# Minibinder variants against a Bacillaceae stress protein

The target is a stress protein from Bacillaceae.

Target sequence: MNFCSNKYKNYPWQHIVFFKFNEKSTNEYEQCLLDVLLSFKKTIPGIIELTAAFNDTDELDRIQGFRLGLQIIFENKQSLIEYAMNPNHLYFQKQLGPVFENAIVVDYPLKYEKKK

Starting minibinder: MMTDKDMVAKLIVGVFKNYKDIMSDEQIKEKIFSGFDQFYENMGIKPKDIAKWLSDELIEEMADEVKKYGGNDEERFKKLVKEIKKELEKR

Folding the sequences together gives this model.
Amino acid sequence: MNFCSNKYKNYPWQHIVFFKFNEKSTNEYEQCLLDVLLSFKKTIPGIIELTAAFNDTDELDRIQGFRLGLQIIFENKQSLIEYAMNPNHLYFQKQLGPVFENAIVVDYPLKYEKKK
Amino acid sequence: MMTDKDMVAKLIVGVFKNYKDIMSDEQIKEKIFSGFDQFYENMGIKPKDIAKWLSDELIEEMADEVKKYGGNDEERFKKLVKEIKKELEKR
Repeated sequence: MNFCSNKYKNYPWQHIVFFKFNEKSTNEYEQCLLDVLLSFKKTIPGIIELTAAFNDTDELDRIQGFRLGLQIIFENKQSLIEYAMNPNHLYFQKQLGPVFENAIVVDYPLKYEKKK
Repeated sequence: MMTDKDMVAKLIVGVFKNYKDIMSDEQIKEKIFSGFDQFYENMGIKPKDIAKWLSDELIEEMADEVKKYGGNDEERFKKLVKEIKKELEKR
């Protein structure tokens, strides 16, 4: 019963993004971008968990220029889909544009038993 | 670099793409206007500016984007956006 594969539709979804900024960026501007990302938890529906922070690794040769990380767990795939066109997310993308160089995006369902 | 106009266009296309097969045109319009309200509250983007941006050229560009994911919905989409423009001009 292919339409009954609700297990995948009901799983929470992980959304992970790492950002690399261009030479026009400043620490102050990047802090503003981080603050916008942190506001999503209260302004965008369907978010179970959100973390965002600057890269603080000692593995400096592994950074490859990506300085800001974002991690969101959405309630389901539909919440992730609706996030993509959410006005607050679109606003973030607009503010990101002038300093954006590249990003890595990873999305996957969390197909496991919830633990404590 | 994404402009305010581009952001508005992305909202319209994105909502239509996500809901065209599960919602009526009235419901889709309501979601789009809810997004416009958030743009106004949070960024000061005025309904009359959105209406001016919704030229025939932009509507065609958005319809071309709609075409990429199938469904033969281009004329339905254009009609919906023209209705949205008309409502924006009344505000």

Every structure and binding outcome described here is a computational prediction, not a measurement.

## The helices facing target Met85 and Pro87

Problem: What does p.Gly14Trp + p.Gln38Trp do to the starting binder, the first parent?

Solution: Computed binding goes down. In the parent, Gly14 in helix 1 grazes target Met85, and Gln38 in helix 2 rests against target Pro87. The variant cannot be placed reliably on the target. The tryptophans may be too bulky, but their effects cannot be separated.

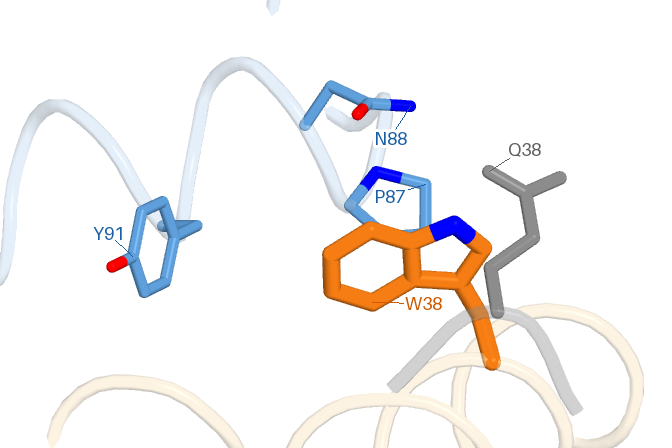
The p.Gln38Trp site near target Pro87, Asn88 and Tyr91, with the old side chain gray, the new one orange and target residues blue. Here and below, any dashes link polar atoms that lie close in one sampled model; only those that persist from model to model count as bonds in the text.

Problem: How does the binder respond to p.Thr3Trp + p.Phe39Arg?

Solution: Predicted affinity decreases. Thr3, in the N-terminal loop, only brushes target Lys94, whereas Phe39 in helix 2 packs against target Pro87 and Leu90. No dependable binding arrangement emerges for the variant. Putting a charge on that nonpolar patch is a plausible cause, though Trp3 may contribute.

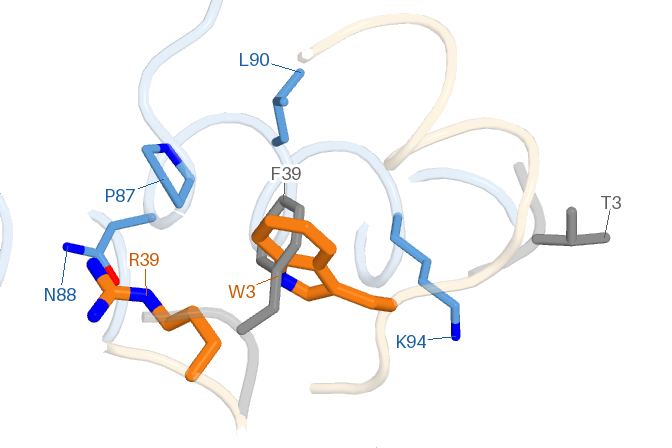
The p.Thr3Trp + p.Phe39Arg variant laid onto the parent's pose, with target Pro87, Asn88, Leu90 and Lys94.

Problem: What follows from p.Gly35Asp + p.Asn42Ala, both in helix 2?

Solution: Computed binding goes down, and the variant's position on the target is uncertain. The parent's Gly35 lightly touches target Pro87, and its Asn42 hydrogen-bonds to target Asn88. Alanine cannot make that side-chain bond, and aspartate brings a charge near the proline ring; either could be costly.

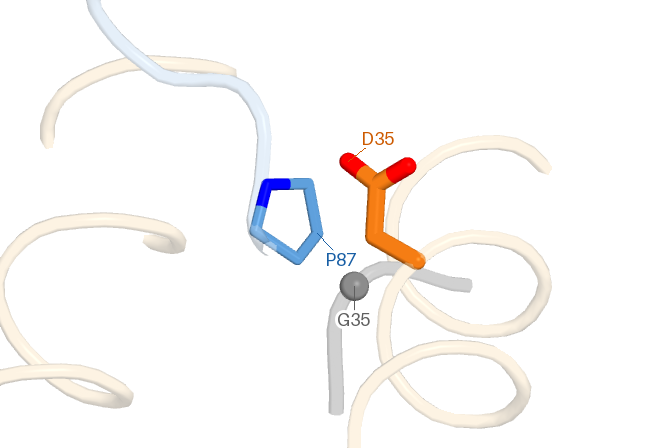
The p.Gly35Asp site beside target Pro87.

Problem: What is the effect of p.Gly14Ala + p.Val15Ile in helix 1?

Solution: Predicted affinity is essentially unchanged, so the parent stays. Ala14 packs against target Met85, which glycine only grazed, and Ile15 keeps valine's contact with it. Binder Lys10 gains a hydrogen bond to target Gln93 and binder Met43 reaches target Pro87, but binder Tyr19 stops packing against target Glu82. Gains and losses may cancel.

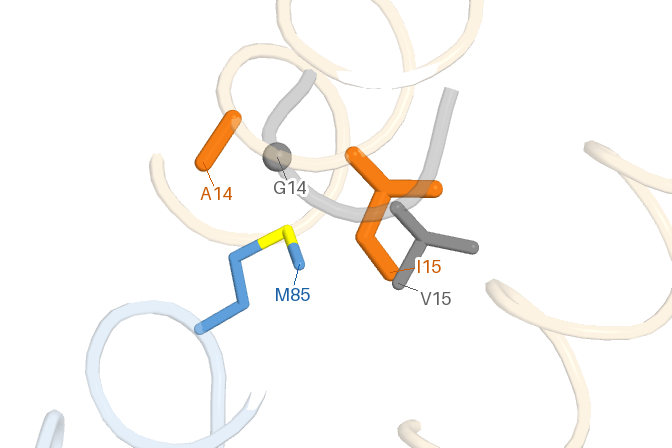
The p.Gly14Ala + p.Val15Ile sites beside target Met85.

Problem: What happens with p.Leu11Asn in helix 1?

Solution: Computed binding goes up, and this variant becomes the parent. Leu11 packed against target Pro87 and Leu90; Asn11 instead hydrogen-bonds to the backbone of target Met85. Its short amide probably satisfies a backbone group that leucine could not, helping to orient the helix. Binder Tyr19 also gains a hydrogen bond to target Gln78, and binder Met43 gains packing against target Pro87 and Asn88, although binder Asp4 loses its packing against target Lys94.

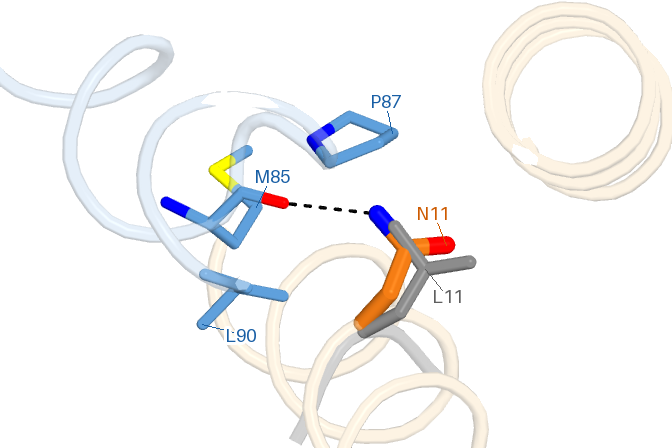
The p.Leu11Asn site with target Met85, Pro87 and Leu90.

Problem: How does p.Val15Phe + p.Phe39Leu compare with the parent?

Solution: Predicted affinity decreases sharply, with no trustworthy complex to inspect. In the parent, Val15 lies against target Met85 and Phe39 against target Pro87. Both replacements remain hydrophobic, which suggests that size and shape matter at one or both sites.

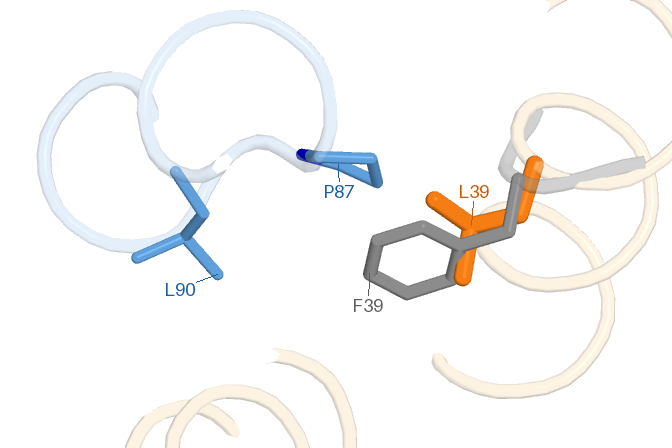
The p.Phe39Leu site, with the variant laid onto the parent's pose, near target Pro87 and Leu90.

## The surface around target Asn88, Tyr91 and Lys94

Problem: What does p.Met1Gln + p.Met43Tyr bring?

Solution: Predicted affinity increases, and both mutations are carried forward. In helix 2, Tyr43 keeps methionine's packing against target Asn88 and Tyr91, gives up Pro87 and adds a hydrogen bond to Asn88. A ring bearing a hydroxyl seems suited to this partly aromatic, partly polar surface. At the N-terminus, Met1 lay against target Pro98, while Gln1 packs against target Gly97 and hydrogen-bonds to its backbone. Binder Tyr19 loses its bond to target Gln78. Either mutation could account for the gain.

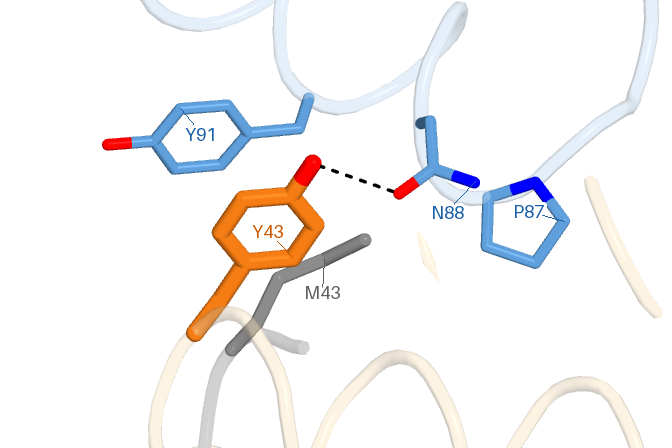
The p.Met43Tyr site with target Pro87, Asn88 and Tyr91.

Problem: What is the result of p.Asn11Leu + p.Tyr43Phe?

Solution: Computed binding goes down steeply. Leu11 loses the bond to the backbone of target Met85 and makes only glancing contact with Met85 and Leu90. Phe43 packs against target Pro87, Asn88 and Tyr91 but has no hydroxyl to bond with Asn88. Binder Tyr19 also stops packing against target Glu82. Nonpolar contact appears a poor substitute for these hydrogen bonds, though only position 11 has separate evidence.

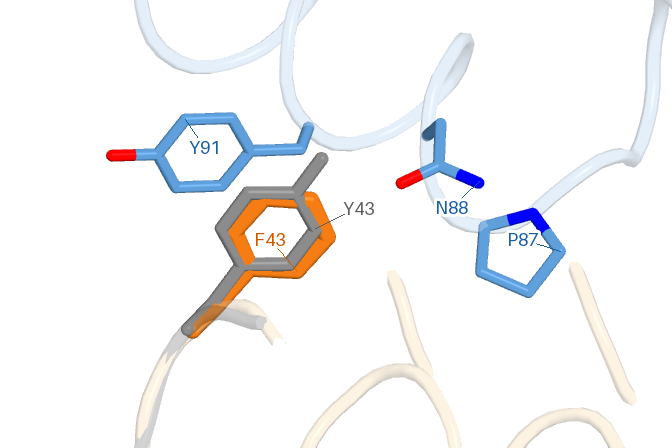
The p.Tyr43Phe site with target Pro87, Asn88 and Tyr91.

Problem: How does p.Asp4Tyr + p.Phe39Met fare?

Solution: There is a large decrease in predicted affinity, and the modelled complex is unreliable. The parent's Asp4, in helix 1, forms a salt bridge with target Lys94, which uncharged tyrosine cannot reproduce. The ring of Phe39 is also removed from target Pro87, so the salt bridge cannot be singled out.

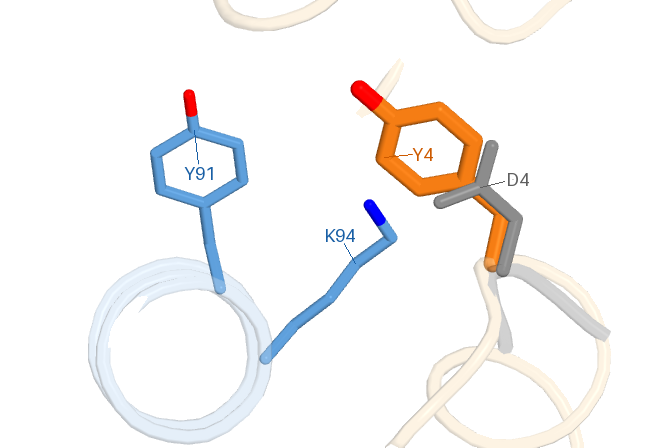
The p.Asp4Tyr site near target Tyr91 and Lys94.

Problem: What does p.Phe39Met do alone?

Solution: Computed binding goes down by a wide margin. Met39 packs against target Pro87 just as Phe39 does, so the contacts do not explain the loss. A rigid aromatic ring may fit the proline better or brace the binder's helices. This mutation could suffice to explain the previous variant's decrease.

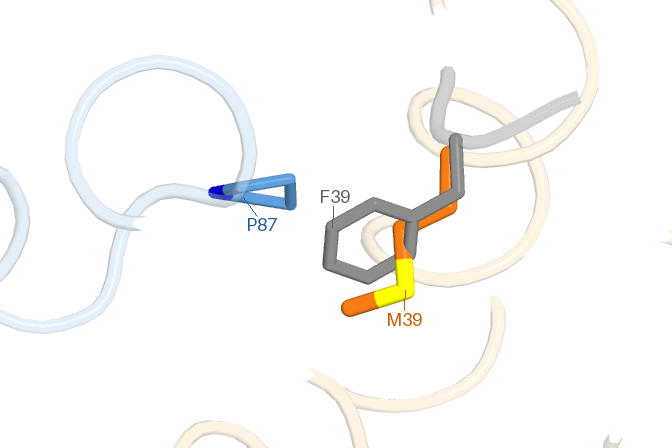
The p.Phe39Met site beside target Pro87.

Problem: What comes of p.Lys10Val + p.Tyr43Leu?

Solution: Predicted affinity decreases greatly. Val10 in helix 1 retains lysine's contact with target Leu90. Leu43 packs against target Pro87 and Tyr91 but leaves Asn88, to which binder Gln38 also loses a hydrogen bond. New contacts, a bond from binder Tyr19 to target Gln78 and packing of binder Asn42 against Asn88, do not compensate. Weaker bonding around Asn88 is a likely factor, as is valine's low helix propensity.

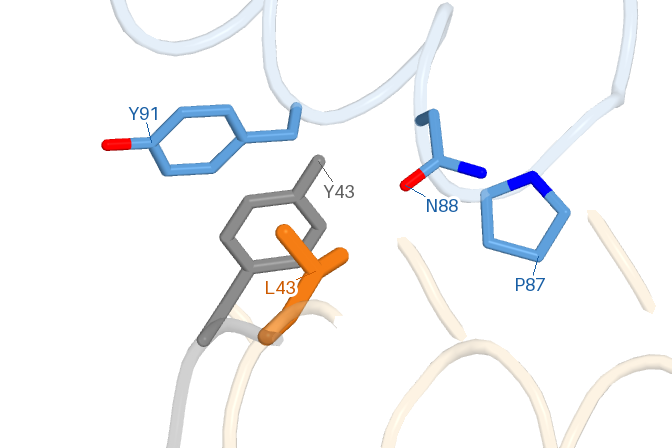
The p.Tyr43Leu site with target Pro87, Asn88 and Tyr91.

## The interface rim and the binder's body

Problem: What is the outcome of p.Ile22Thr + p.Ile84Val?

Solution: Computed binding goes up, making this the new parent. Neither binder position 22, in a loop, nor 84, in helix 5, has a persistent target contact before or after. The contacts offer no explanation; an effect on the binder's own fold is possible.

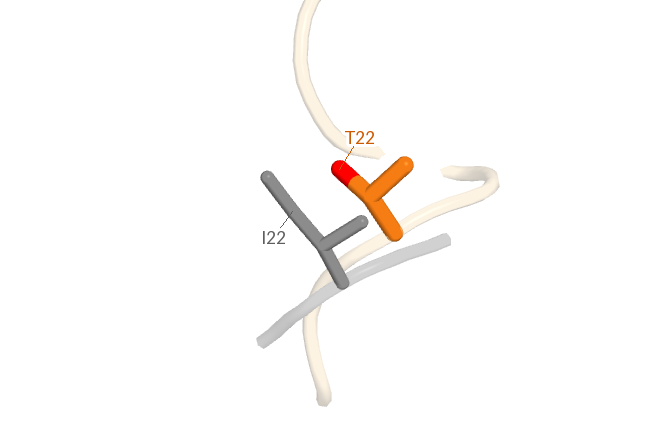
The p.Ile22Thr site, with no target residue close enough to be drawn.

Problem: How does the binder take p.Asn18Val + p.Tyr43Arg?

Solution: A large drop in computed binding follows. Val18 in helix 1 keeps asparagine's contact with target Met85 and adds Ile81. Arg43, however, only skims target Tyr91, giving up tyrosine's packing and its bond to target Asn88. Position 43 is the likelier cause, although Val18 is not tested alone.

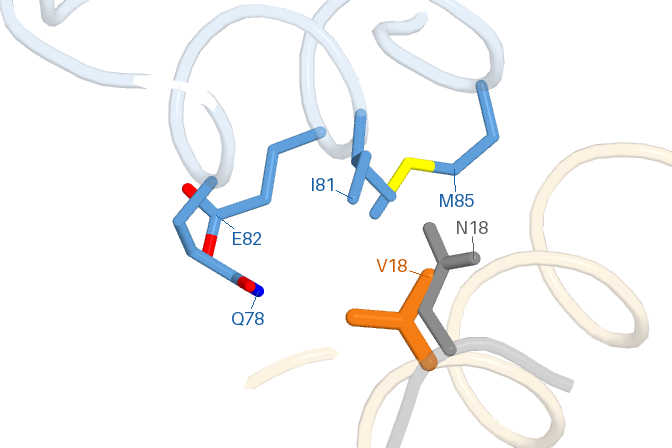
The p.Asn18Val site with target Gln78, Ile81, Glu82 and Met85.

Problem: What changes with p.Asn18Thr + p.Tyr40Glu?

Solution: Predicted affinity increases, and both mutations join the parent. Asn18 packed against target Met85, whereas Thr18 only brushes target Gln78, Ile81 and Glu82. Position 40 in helix 2 makes no lasting target contact as either tyrosine or glutamate. The contacts leave the gain unexplained, and neither mutation can be credited alone.

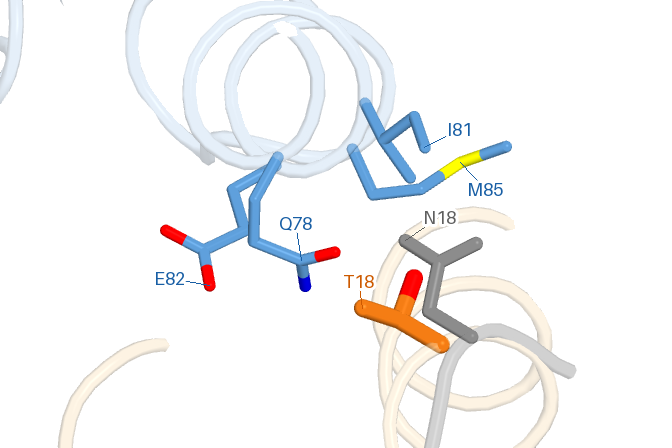
The p.Asn18Thr site with target Gln78, Ile81, Glu82 and Met85.

## Helix 1 along target Met85 and Leu90

Problem: What does p.Gly14Val do?

Solution: Computed binding goes down markedly. Val14 packs against target Met85, which glycine hardly touched. Binder Lys10 gains a hydrogen bond to target Gln93, and binder Asn11 reaches target Leu90. However, binder Met2 and Tyr19 lose their packing against target Gln93 and Glu82, respectively. The branched side chain may shift helix 1, consistent with the smaller alanine being tolerated alongside Ile15.

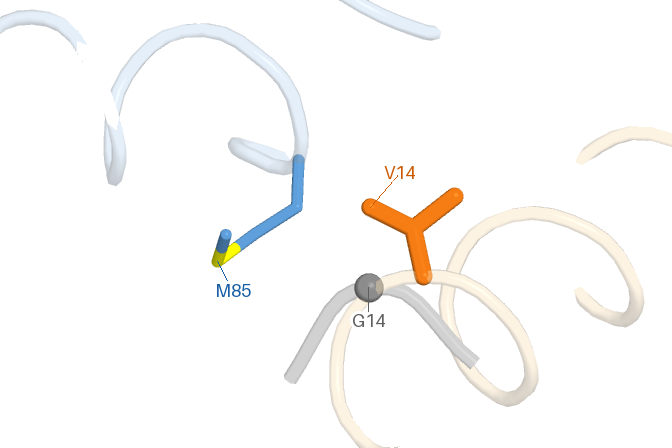
The p.Gly14Val site beside target Met85.

Problem: How does p.Met7Ala + p.Lys10Glu perform?

Solution: Predicted affinity decreases. The long side chain of Met7 spans target Leu90, Tyr91 and Lys94, while Ala7 scarcely reaches Leu90. Glu10 keeps lysine's packing against Leu90, and binder Asp4 gains a hydrogen bond to Tyr91. Lost hydrophobic coverage is the simplest reading, though the charge reversal may matter too.

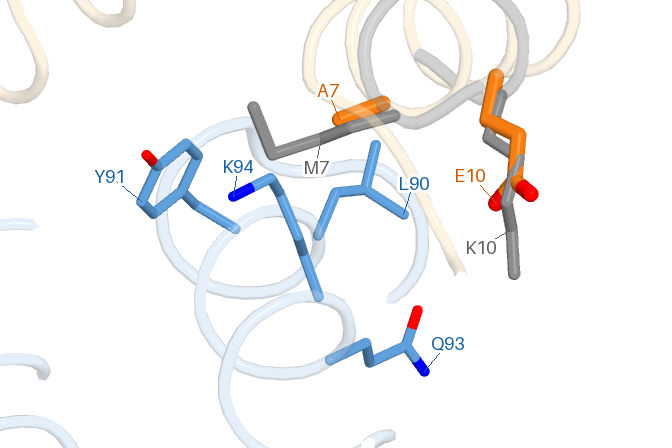
The p.Met7Ala + p.Lys10Glu sites with target Leu90, Tyr91, Gln93 and Lys94.

Problem: What happens with p.Asn11Gln + p.Gly14Pro?

Solution: Computed binding goes down a long way, and no credible placement is found. The parent's Asn11 bonds to the backbone of target Met85, with Gly14 just touching that residue. Glutamine's extra length could misplace the amide, and proline could disrupt helix 1.

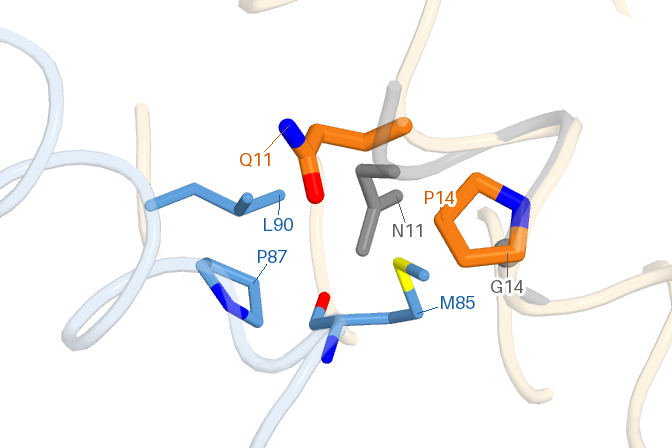
The p.Asn11Gln + p.Gly14Pro variant laid onto the parent's pose, with target Met85, Pro87 and Leu90.

## The resulting interface

The best design carries p.Met1Gln + p.Leu11Asn + p.Asn18Thr + p.Ile22Thr + p.Tyr40Glu + p.Met43Tyr + p.Ile84Val. Its predicted affinity is far higher than the starting binder's, and its interface is modelled with confidence.

Final sequence: QMTDKDMVAKNIVGVFKTYKDTMSDEQIKEKIFSGFDQFEENYGIKPKDIAKWLSDELIEEMADEVKKYGGNDEERFKKLVKEVKKELEKR

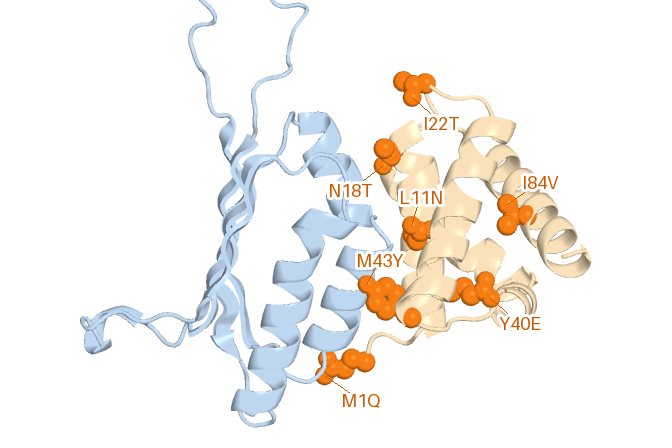
The whole final complex, with the target pale blue, the binder pale orange and side chains that differ from the start as orange spheres.

What does this target want from a binder? The predictions favor well-placed hydrogen bonds around a nonpolar patch. The clearest evidence supports the short amide of binder Asn11 at the backbone of target Met85, and the aromatic ring of binder Phe39 on target Pro87.

With less direct evidence, they favor polar partners for target Asn88, supplied by binder Gln38, Asn42 and Tyr43, whose ring also meets target Tyr91. A long hydrophobic residue such as binder Met7 suits target Leu90, Tyr91 and Lys94. The modelled interface also keeps acidic Asp4 paired with target Lys94, Tyr19 bonded to target Glu82, Lys10 against target Leu90, and Met2 against target Gln93 and Lys94.

The predictions favor glycine or perhaps alanine at binder position 14. They argue against larger residues or proline there, leucine at 11, and replacing Phe39 or Tyr43. Extra contact alone does not reliably raise computed binding.